User: A phenylalanine stands out among the leucines and acidic residues at this site on the EfeO-type cupredoxin-like domain-containing protein from Tateyamaria.

The target sequence is: MQRMMQIGAVLATLTTATAVSAAEHEILILPDAYFPSILYIDDGDTVIFVNLTESDHNIVAKNGKWAVGPIGPNSTHSMVVEKGTQTTFYDADVVSEEDGTFLVEGKMSFGEAPLD

The starting minibinder, 75 residues long, is: SLEERIREILRRIARSPSRESFKEALRLIRELAEERGRESEEVQRLIEKIERMIERGADPDYLLQALEFLFRRVQ

A model of the two together, with the target as the first chain:
């Protein structure tokens, strides 16, 4: 918040349409899951991955076009998402010993969560 | 039992959420975690995260989901 107000004041950079209406969302990393398992986002939002575990975690997109990590214990990493960003991702550090498949999957979805 | 009390308060929250009911649910779940020896560092961090979400007035549906997620992990 303070930095956003400072940006408006600092440079008159007219950076313009930098008046940010984008939201920030958190995805919590557990040893065997993400919470939430599906995160609803809009174009330009920031997603913050929060590692609640005691080990490093790496996150990889299903299509291989983005990756985040290593994220250390009790640490975070952010990414900005845009329409076109691959929304399915995996924990690269949690794989099946039998066949090497990823055991932890997360999803982002552009749009509002369904009403209950 | 403590599990039954937690299930009851979570059902009540689903119908009528309040800051007080979220805090009570978290307190009972923390108590269950102690009872069951489920106090790993990640569980403690998750509890602290949920506590901060409650204090910030996060979306009630997200809070309920977070409490249910925590409950499953400490049972």

How do the two meet?

Expert: The structures and binding effects here all come from computation, with nothing measured. The binder's fourth helix covers that phenylalanine, target Phe35, with Gln65, Ala66 and Phe69, while binder Arg73 pairs with target Asp32. The third helix contributes Glu41, Glu42, Arg45, Leu46 and Lys49, which lie across the target from Glu54 past Leu52 to Glu26.

User: In the first round, is the binder mutation E41V likely to strengthen binding?

Expert: Yes, likely. Binder Glu41 rests against Glu54 in a target loop, bringing like charges together. Valine keeps the contact without the charge, which probably relieves repulsion. The E41V design becomes the parent sequence, the base for further mutations.

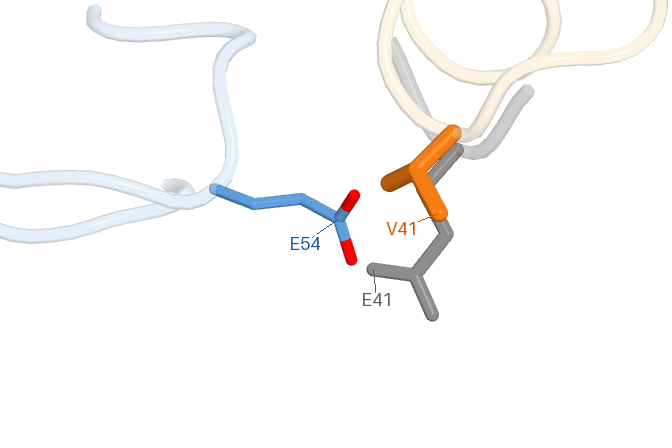
E41V beside target Glu54, with the old side chain gray, the new one orange and the target's residues blue. In every panel, a dashed line is a polar contact in that particular model; the discussion ignores those that don't recur across predictions.

User: Does R73T bring about stronger binding than that of the parent sequence?

Expert: No, predicted binding weakens. Binder Arg73 lies against target Leu30 and forms a salt bridge with Asp32. Threonine makes no lasting contact, presumably because it has neither the reach nor the charge. Arginine stays.

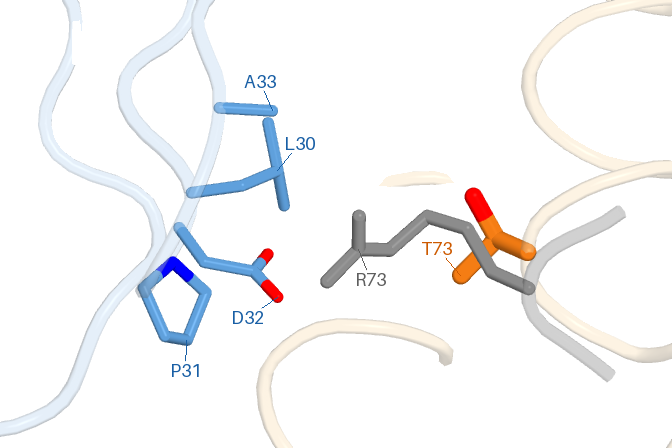
R73T near target Leu30 and Asp32.

User: If the F69D variant were made, would it lose grip on the target?

Expert: Yes, its grip is expected to loosen greatly. Binder Phe69 sits on a hydrophobic patch formed by target Leu30, Ala33 and Phe35. With aspartate, no reliable bound arrangement emerges. Burying a small charged group in place of that ring is probably costly, and the mutation is dropped.

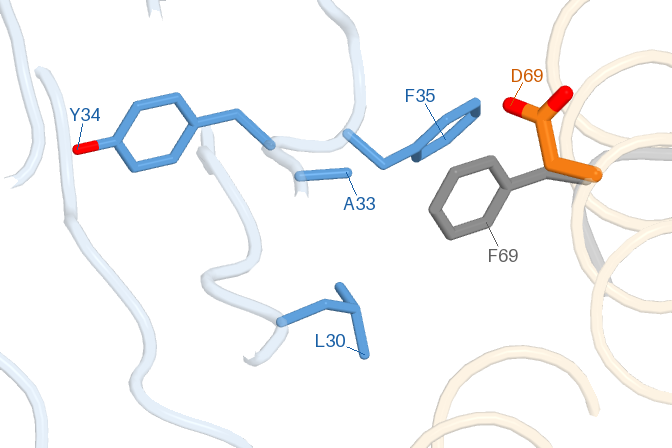
F69D overlaid on the earlier design's pose, with target Leu30, Ala33 and Phe35.

User: Is K49R likely to strengthen binding?

Expert: No, it is probably neutral. Binder Lys49 forms a salt bridge with target Glu26 and leans on Leu28. Arginine does both and also touches target Val50, with no evident benefit. Either long, positive side chain seems to serve, so the parent sequence keeps lysine.

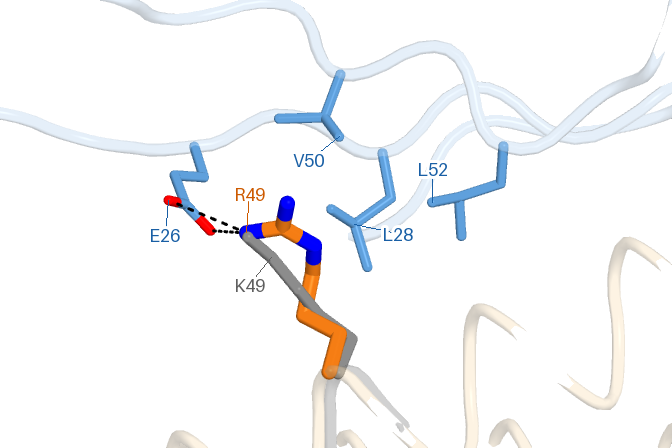
K49R with target Glu26, Leu28 and Val50.

User: Does R73P give stronger binding than the parent sequence has?

Expert: No, modelled binding weakens sharply. The arginine's contacts with target Leu30 and Asp32 vanish, and a new salt bridge from binder Arg45 to target Glu54 does not compensate. Proline may also disturb the end of the fourth helix, which could explain why it fares worse than threonine.

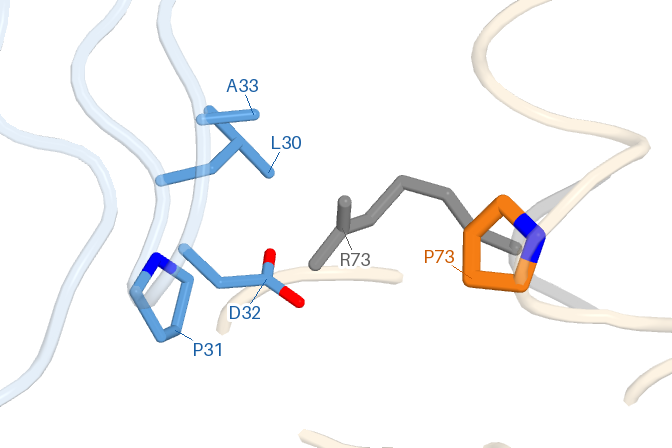
R73P beside target Leu30 and Asp32.

User: Would an R45S variant lose its hold on the target?

Expert: Yes, its predicted hold is far looser. Binder Arg45 hydrogen-bonds to the backbone of target Leu52 and Thr53 while lying against Leu52 and Asn74. Serine, apparently too short for those bonds, only touches Leu52. Elsewhere, binder Phe69 loses target Ala33, and binder Arg73 loses target Leu30.

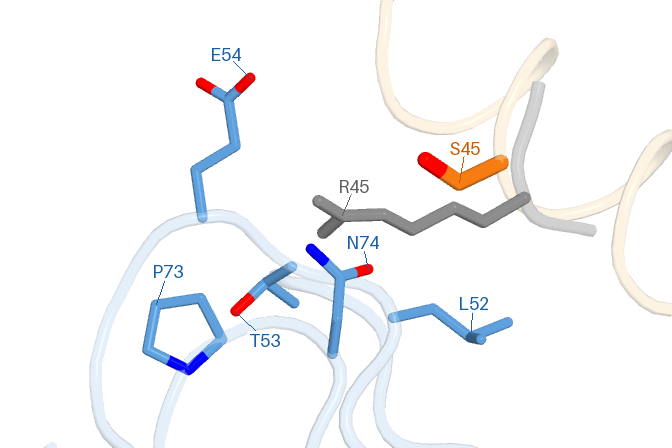
R45S with target Leu52, Thr53 and Asn74.

User: Is F69I likely to improve binding?

Expert: No, it probably weakens it a great deal. Isoleucine is hydrophobic, yet the variant cannot be placed on the target with confidence. A shorter, branched side chain may be unable to cover target Leu30, Ala33 and Phe35 as the flat ring does.

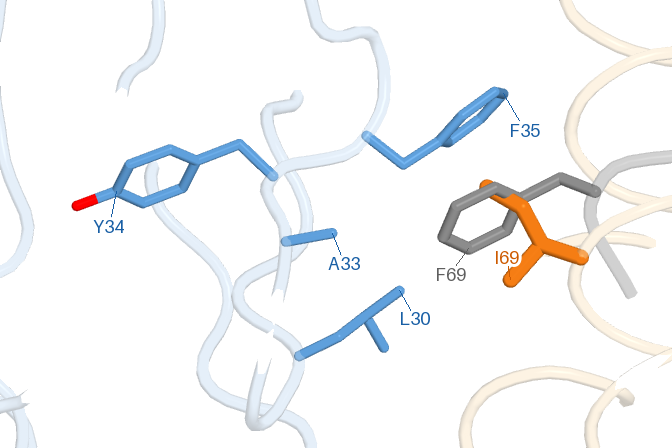
F69I with target Leu30, Ala33 and Phe35.

User: Does R73V bind more strongly than the parent sequence?

Expert: No, computed binding is weaker. Valine gives up the salt bridge to target Asp32 and, although nonpolar, does not settle against Leu30 either. Like the similarly shaped threonine, it seems too short to span the gap.

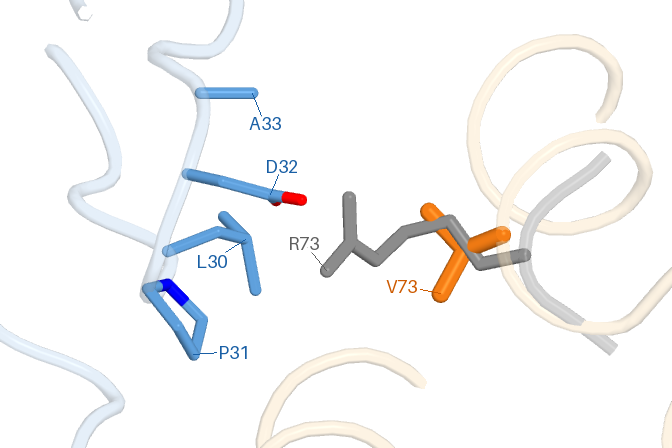
R73V near target Leu30 and Asp32.

User: If R45H were made, would the binder lose grip?

Expert: Yes, a much looser grip is predicted, and the bound position becomes uncertain. Histidine can form hydrogen bonds, but it is shorter than arginine and mostly uncharged, so it may fail to engage the backbone of target Leu52 and Thr53.

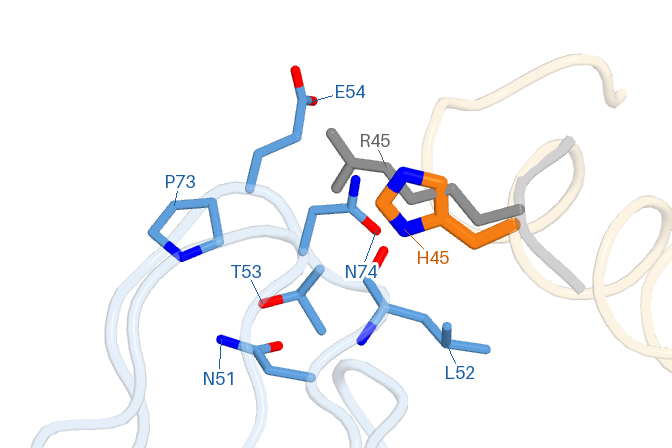
R45H overlaid on the earlier design's pose, with target Leu52, Thr53 and Asn74.

User: Is F69L likely to strengthen binding?

Expert: No, it probably weakens it severely. Leucine still meets target Leu30 and Phe35, but misses Ala33, which phenylalanine reaches. That looks like a modest change for so large a penalty, suggesting that the ring's breadth or aromatic character matters too.

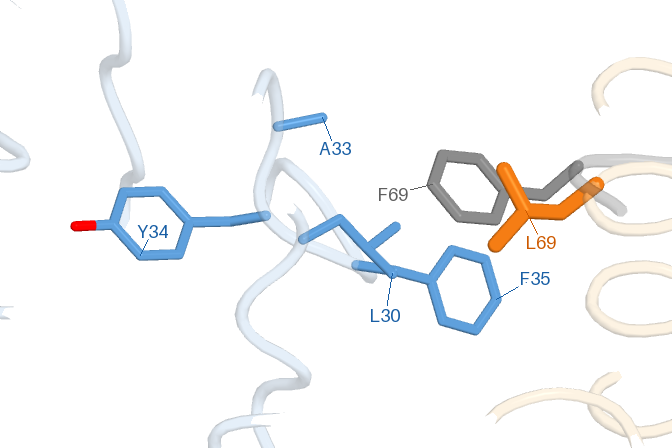
F69L against target Leu30, Ala33 and Phe35.

User: Does R45Y lead to stronger binding than that of the parent sequence?

Expert: No, predicted binding falls steeply, and no dependable picture of the complex emerges. Tyrosine offers length and a hydroxyl, but its rigid ring probably cannot reproduce arginine's hydrogen bonding along the backbone of target Leu52 and Thr53.

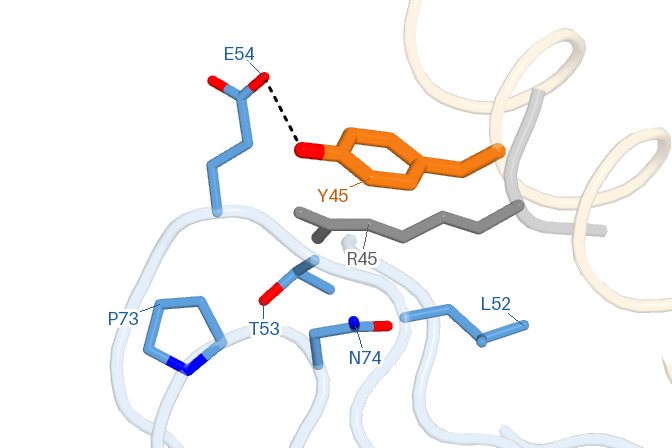
R45Y near target Leu52, Thr53 and Asn74.

User: Would E42F loosen the binder's grip?

Expert: Yes, greatly, according to the prediction. In the parent sequence, binder Glu42 touches target Pro31 and Thr53, close to the like-charged Glu54. Phenylalanine removes that charge but leaves the binder without a convincing placement. The ring may be too bulky between these loops.

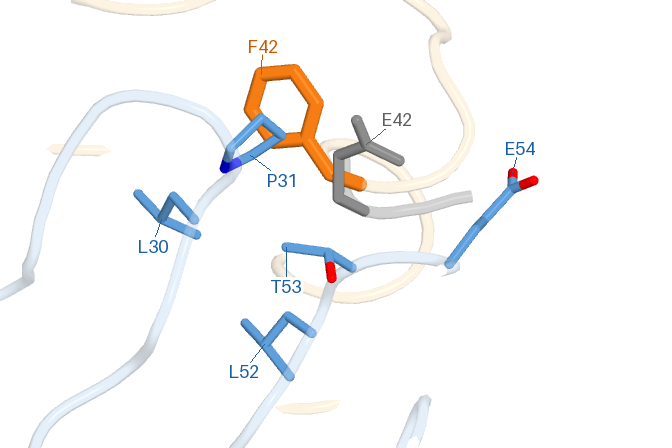
E42F with target Pro31, Thr53 and Glu54.

User: Is R45P likely to make binding stronger?

Expert: No, it probably makes it far weaker, and how this variant would sit is unclear. Proline cannot donate the hydrogen bonds that arginine gives to the target backbone, and it may also kink the binder's third helix.

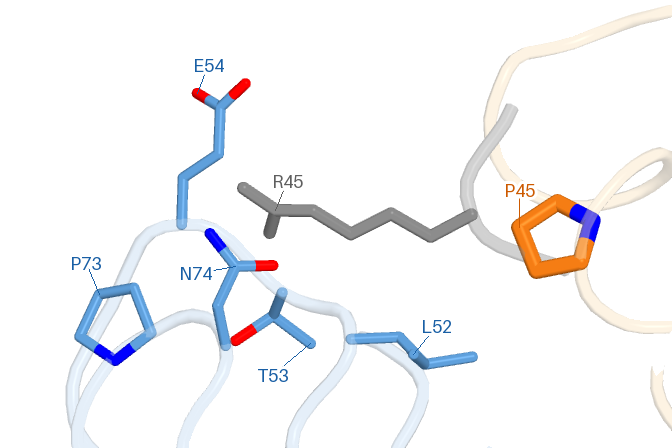
R45P beside target Leu52, Thr53 and Asn74.

User: Does E42I produce tighter binding than the parent sequence?

Expert: No, modelled binding is much weaker. Isoleucine keeps the contact with target Pro31 and trades Thr53 for Leu30. Meanwhile, binder Arg45 loses target Asn74, and binder Phe69 loses target Ala33. The branched side chain may nudge the interface out of alignment, outweighing any relief from charge repulsion.

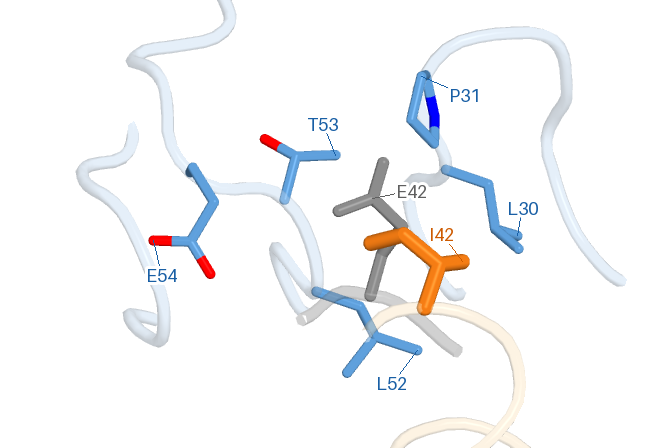
E42I among target Leu30, Pro31 and Thr53.

User: If the F69W variant were made, would its hold slacken?

Expert: Yes, it is expected to slacken markedly, with no trustworthy bound structure. Tryptophan is aromatic, but may be too large for phenylalanine's place over target Leu30, Ala33 and Phe35. Together, the replacements here point to a need for a close match in shape.

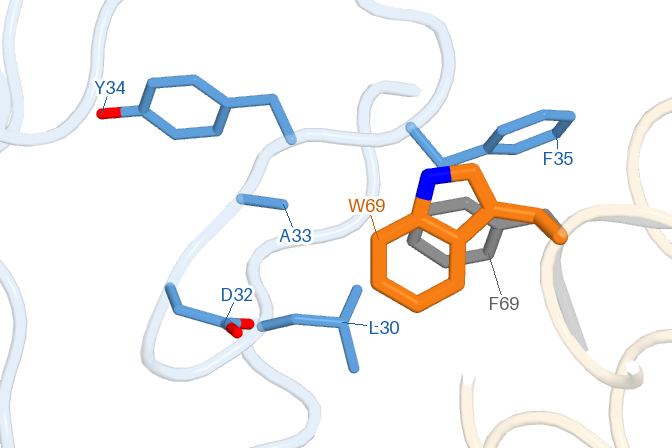
F69W overlaid on the earlier design's pose, with target Leu30, Ala33 and Phe35.

User: Is R45Q likely to strengthen binding?

Expert: No, it probably weakens it greatly. Glutamine touches target Leu52 and hydrogen-bonds to Asn74, but arginine's bonds to the target backbone are gone, and binder Phe69 slips off target Ala33. A hydrogen bond to another partner seems a poor substitute.

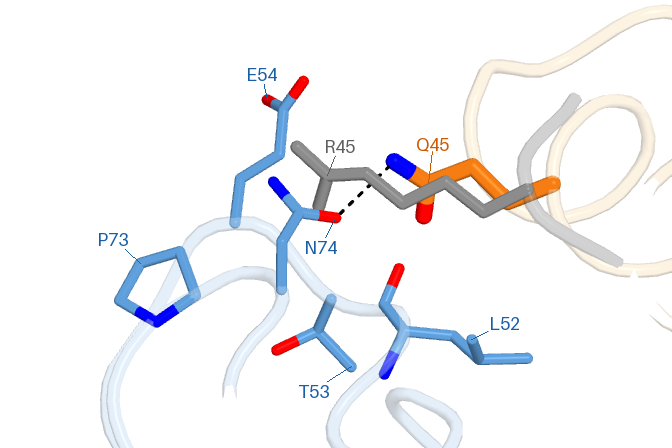
R45Q with target Leu52, Thr53 and Asn74.

User: Does V41K bring about stronger binding than that of the parent sequence?

Expert: No, predicted binding is about the same. Lysine rests against target Glu54 as valine does, and binder Arg45 gains a salt bridge to that glutamate, without net benefit. Removing the negative charge at binder position 41 appears to matter more than adding a positive one. Valine stays.

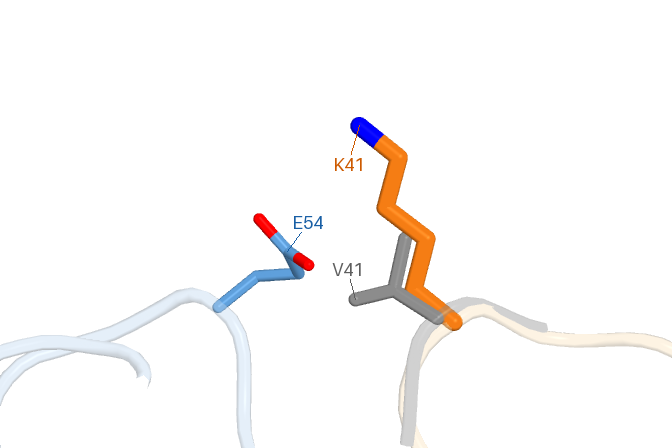
V41K beside target Glu54.

User: Would an L46I variant lose grip on the target?

Expert: Yes, its computed grip loosens drastically. Binder Leu46 sits against target Leu52, whereas isoleucine meets Phe35 as the whole binder shifts. Binder Glu42, Lys49 and Arg52 pick up target Leu30, Phe35 and Glu26, respectively. However, binder Val41 leaves target Glu54, and binder Arg45 loses its hydrogen bonds to the target backbone. Branching closer to the helix may spoil the original fit, and leucine is retained.

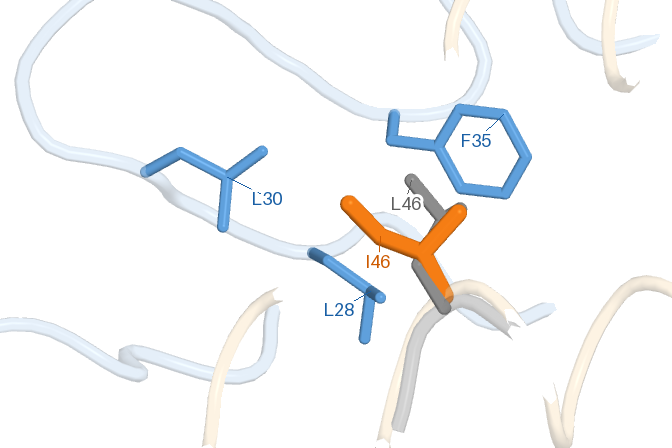
L46I with the old binder overlaid on the new pose, near target Leu28, Leu30 and Phe35.

User: Is E42D likely to strengthen binding?

Expert: Yes, likely. Aspartate keeps the contact with target Pro31, exchanges Thr53 for Leu30, and no longer holds its charge close to Glu54. Isoleucine touches the same residues and fares badly, so the gain plausibly comes from easing repulsion with a side chain that is small and polar. E42D joins the parent sequence.

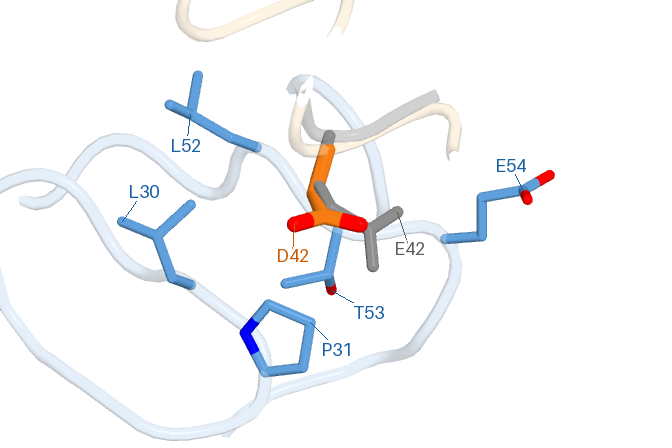
E42D with target Leu30, Pro31, Thr53 and Glu54.

User: Which design is best overall?

Expert: The one carrying E41V and E42D, which is predicted to bind far better than the start and has a confidently modelled interface.

Its sequence is: SLEERIREILRRIARSPSRESFKEALRLIRELAEERGRESVDVQRLIEKIERMIERGADPDYLLQALEFLFRRVQ

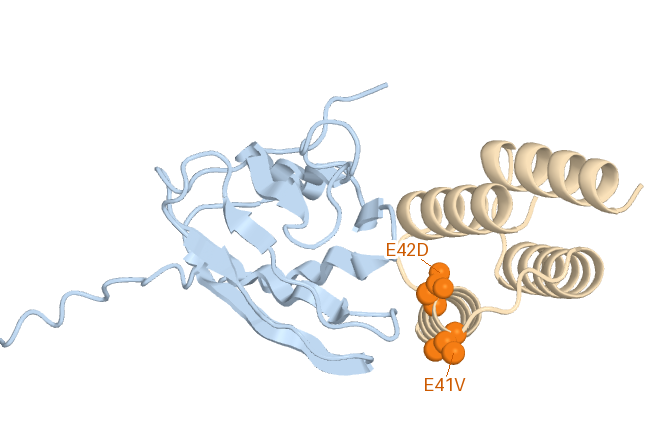
The whole final complex, with the target pale blue, the binder pale orange and the side chains changed by E41V and E42D as orange spheres.

User: What does this target want from a binder?

Expert: The predictions favor phenylalanine at binder position 69, fitted over target Leu30, Ala33 and Phe35. Binder Tyr62, Gln65 and Ala66 also touch Phe35, though no round tests them. Around target Leu52, the preference is for binder Leu46 to supply packing and binder Arg45 to hydrogen-bond to the loop backbone.

Long, positive side chains are favored at the acidic edges: lysine or arginine at binder position 49 for target Glu26, and arginine at 73 for target Asp32. Near target Glu54, valine or lysine suits binder position 41, and the compact aspartate suits 42.

The predictions argue against glutamates close to target Glu54. They also disfavor bulky hydrophobic residues at binder position 42, short side chains or proline at 73, and every replacement tried for binder Arg45, Leu46 and Phe69, even those that look conservative.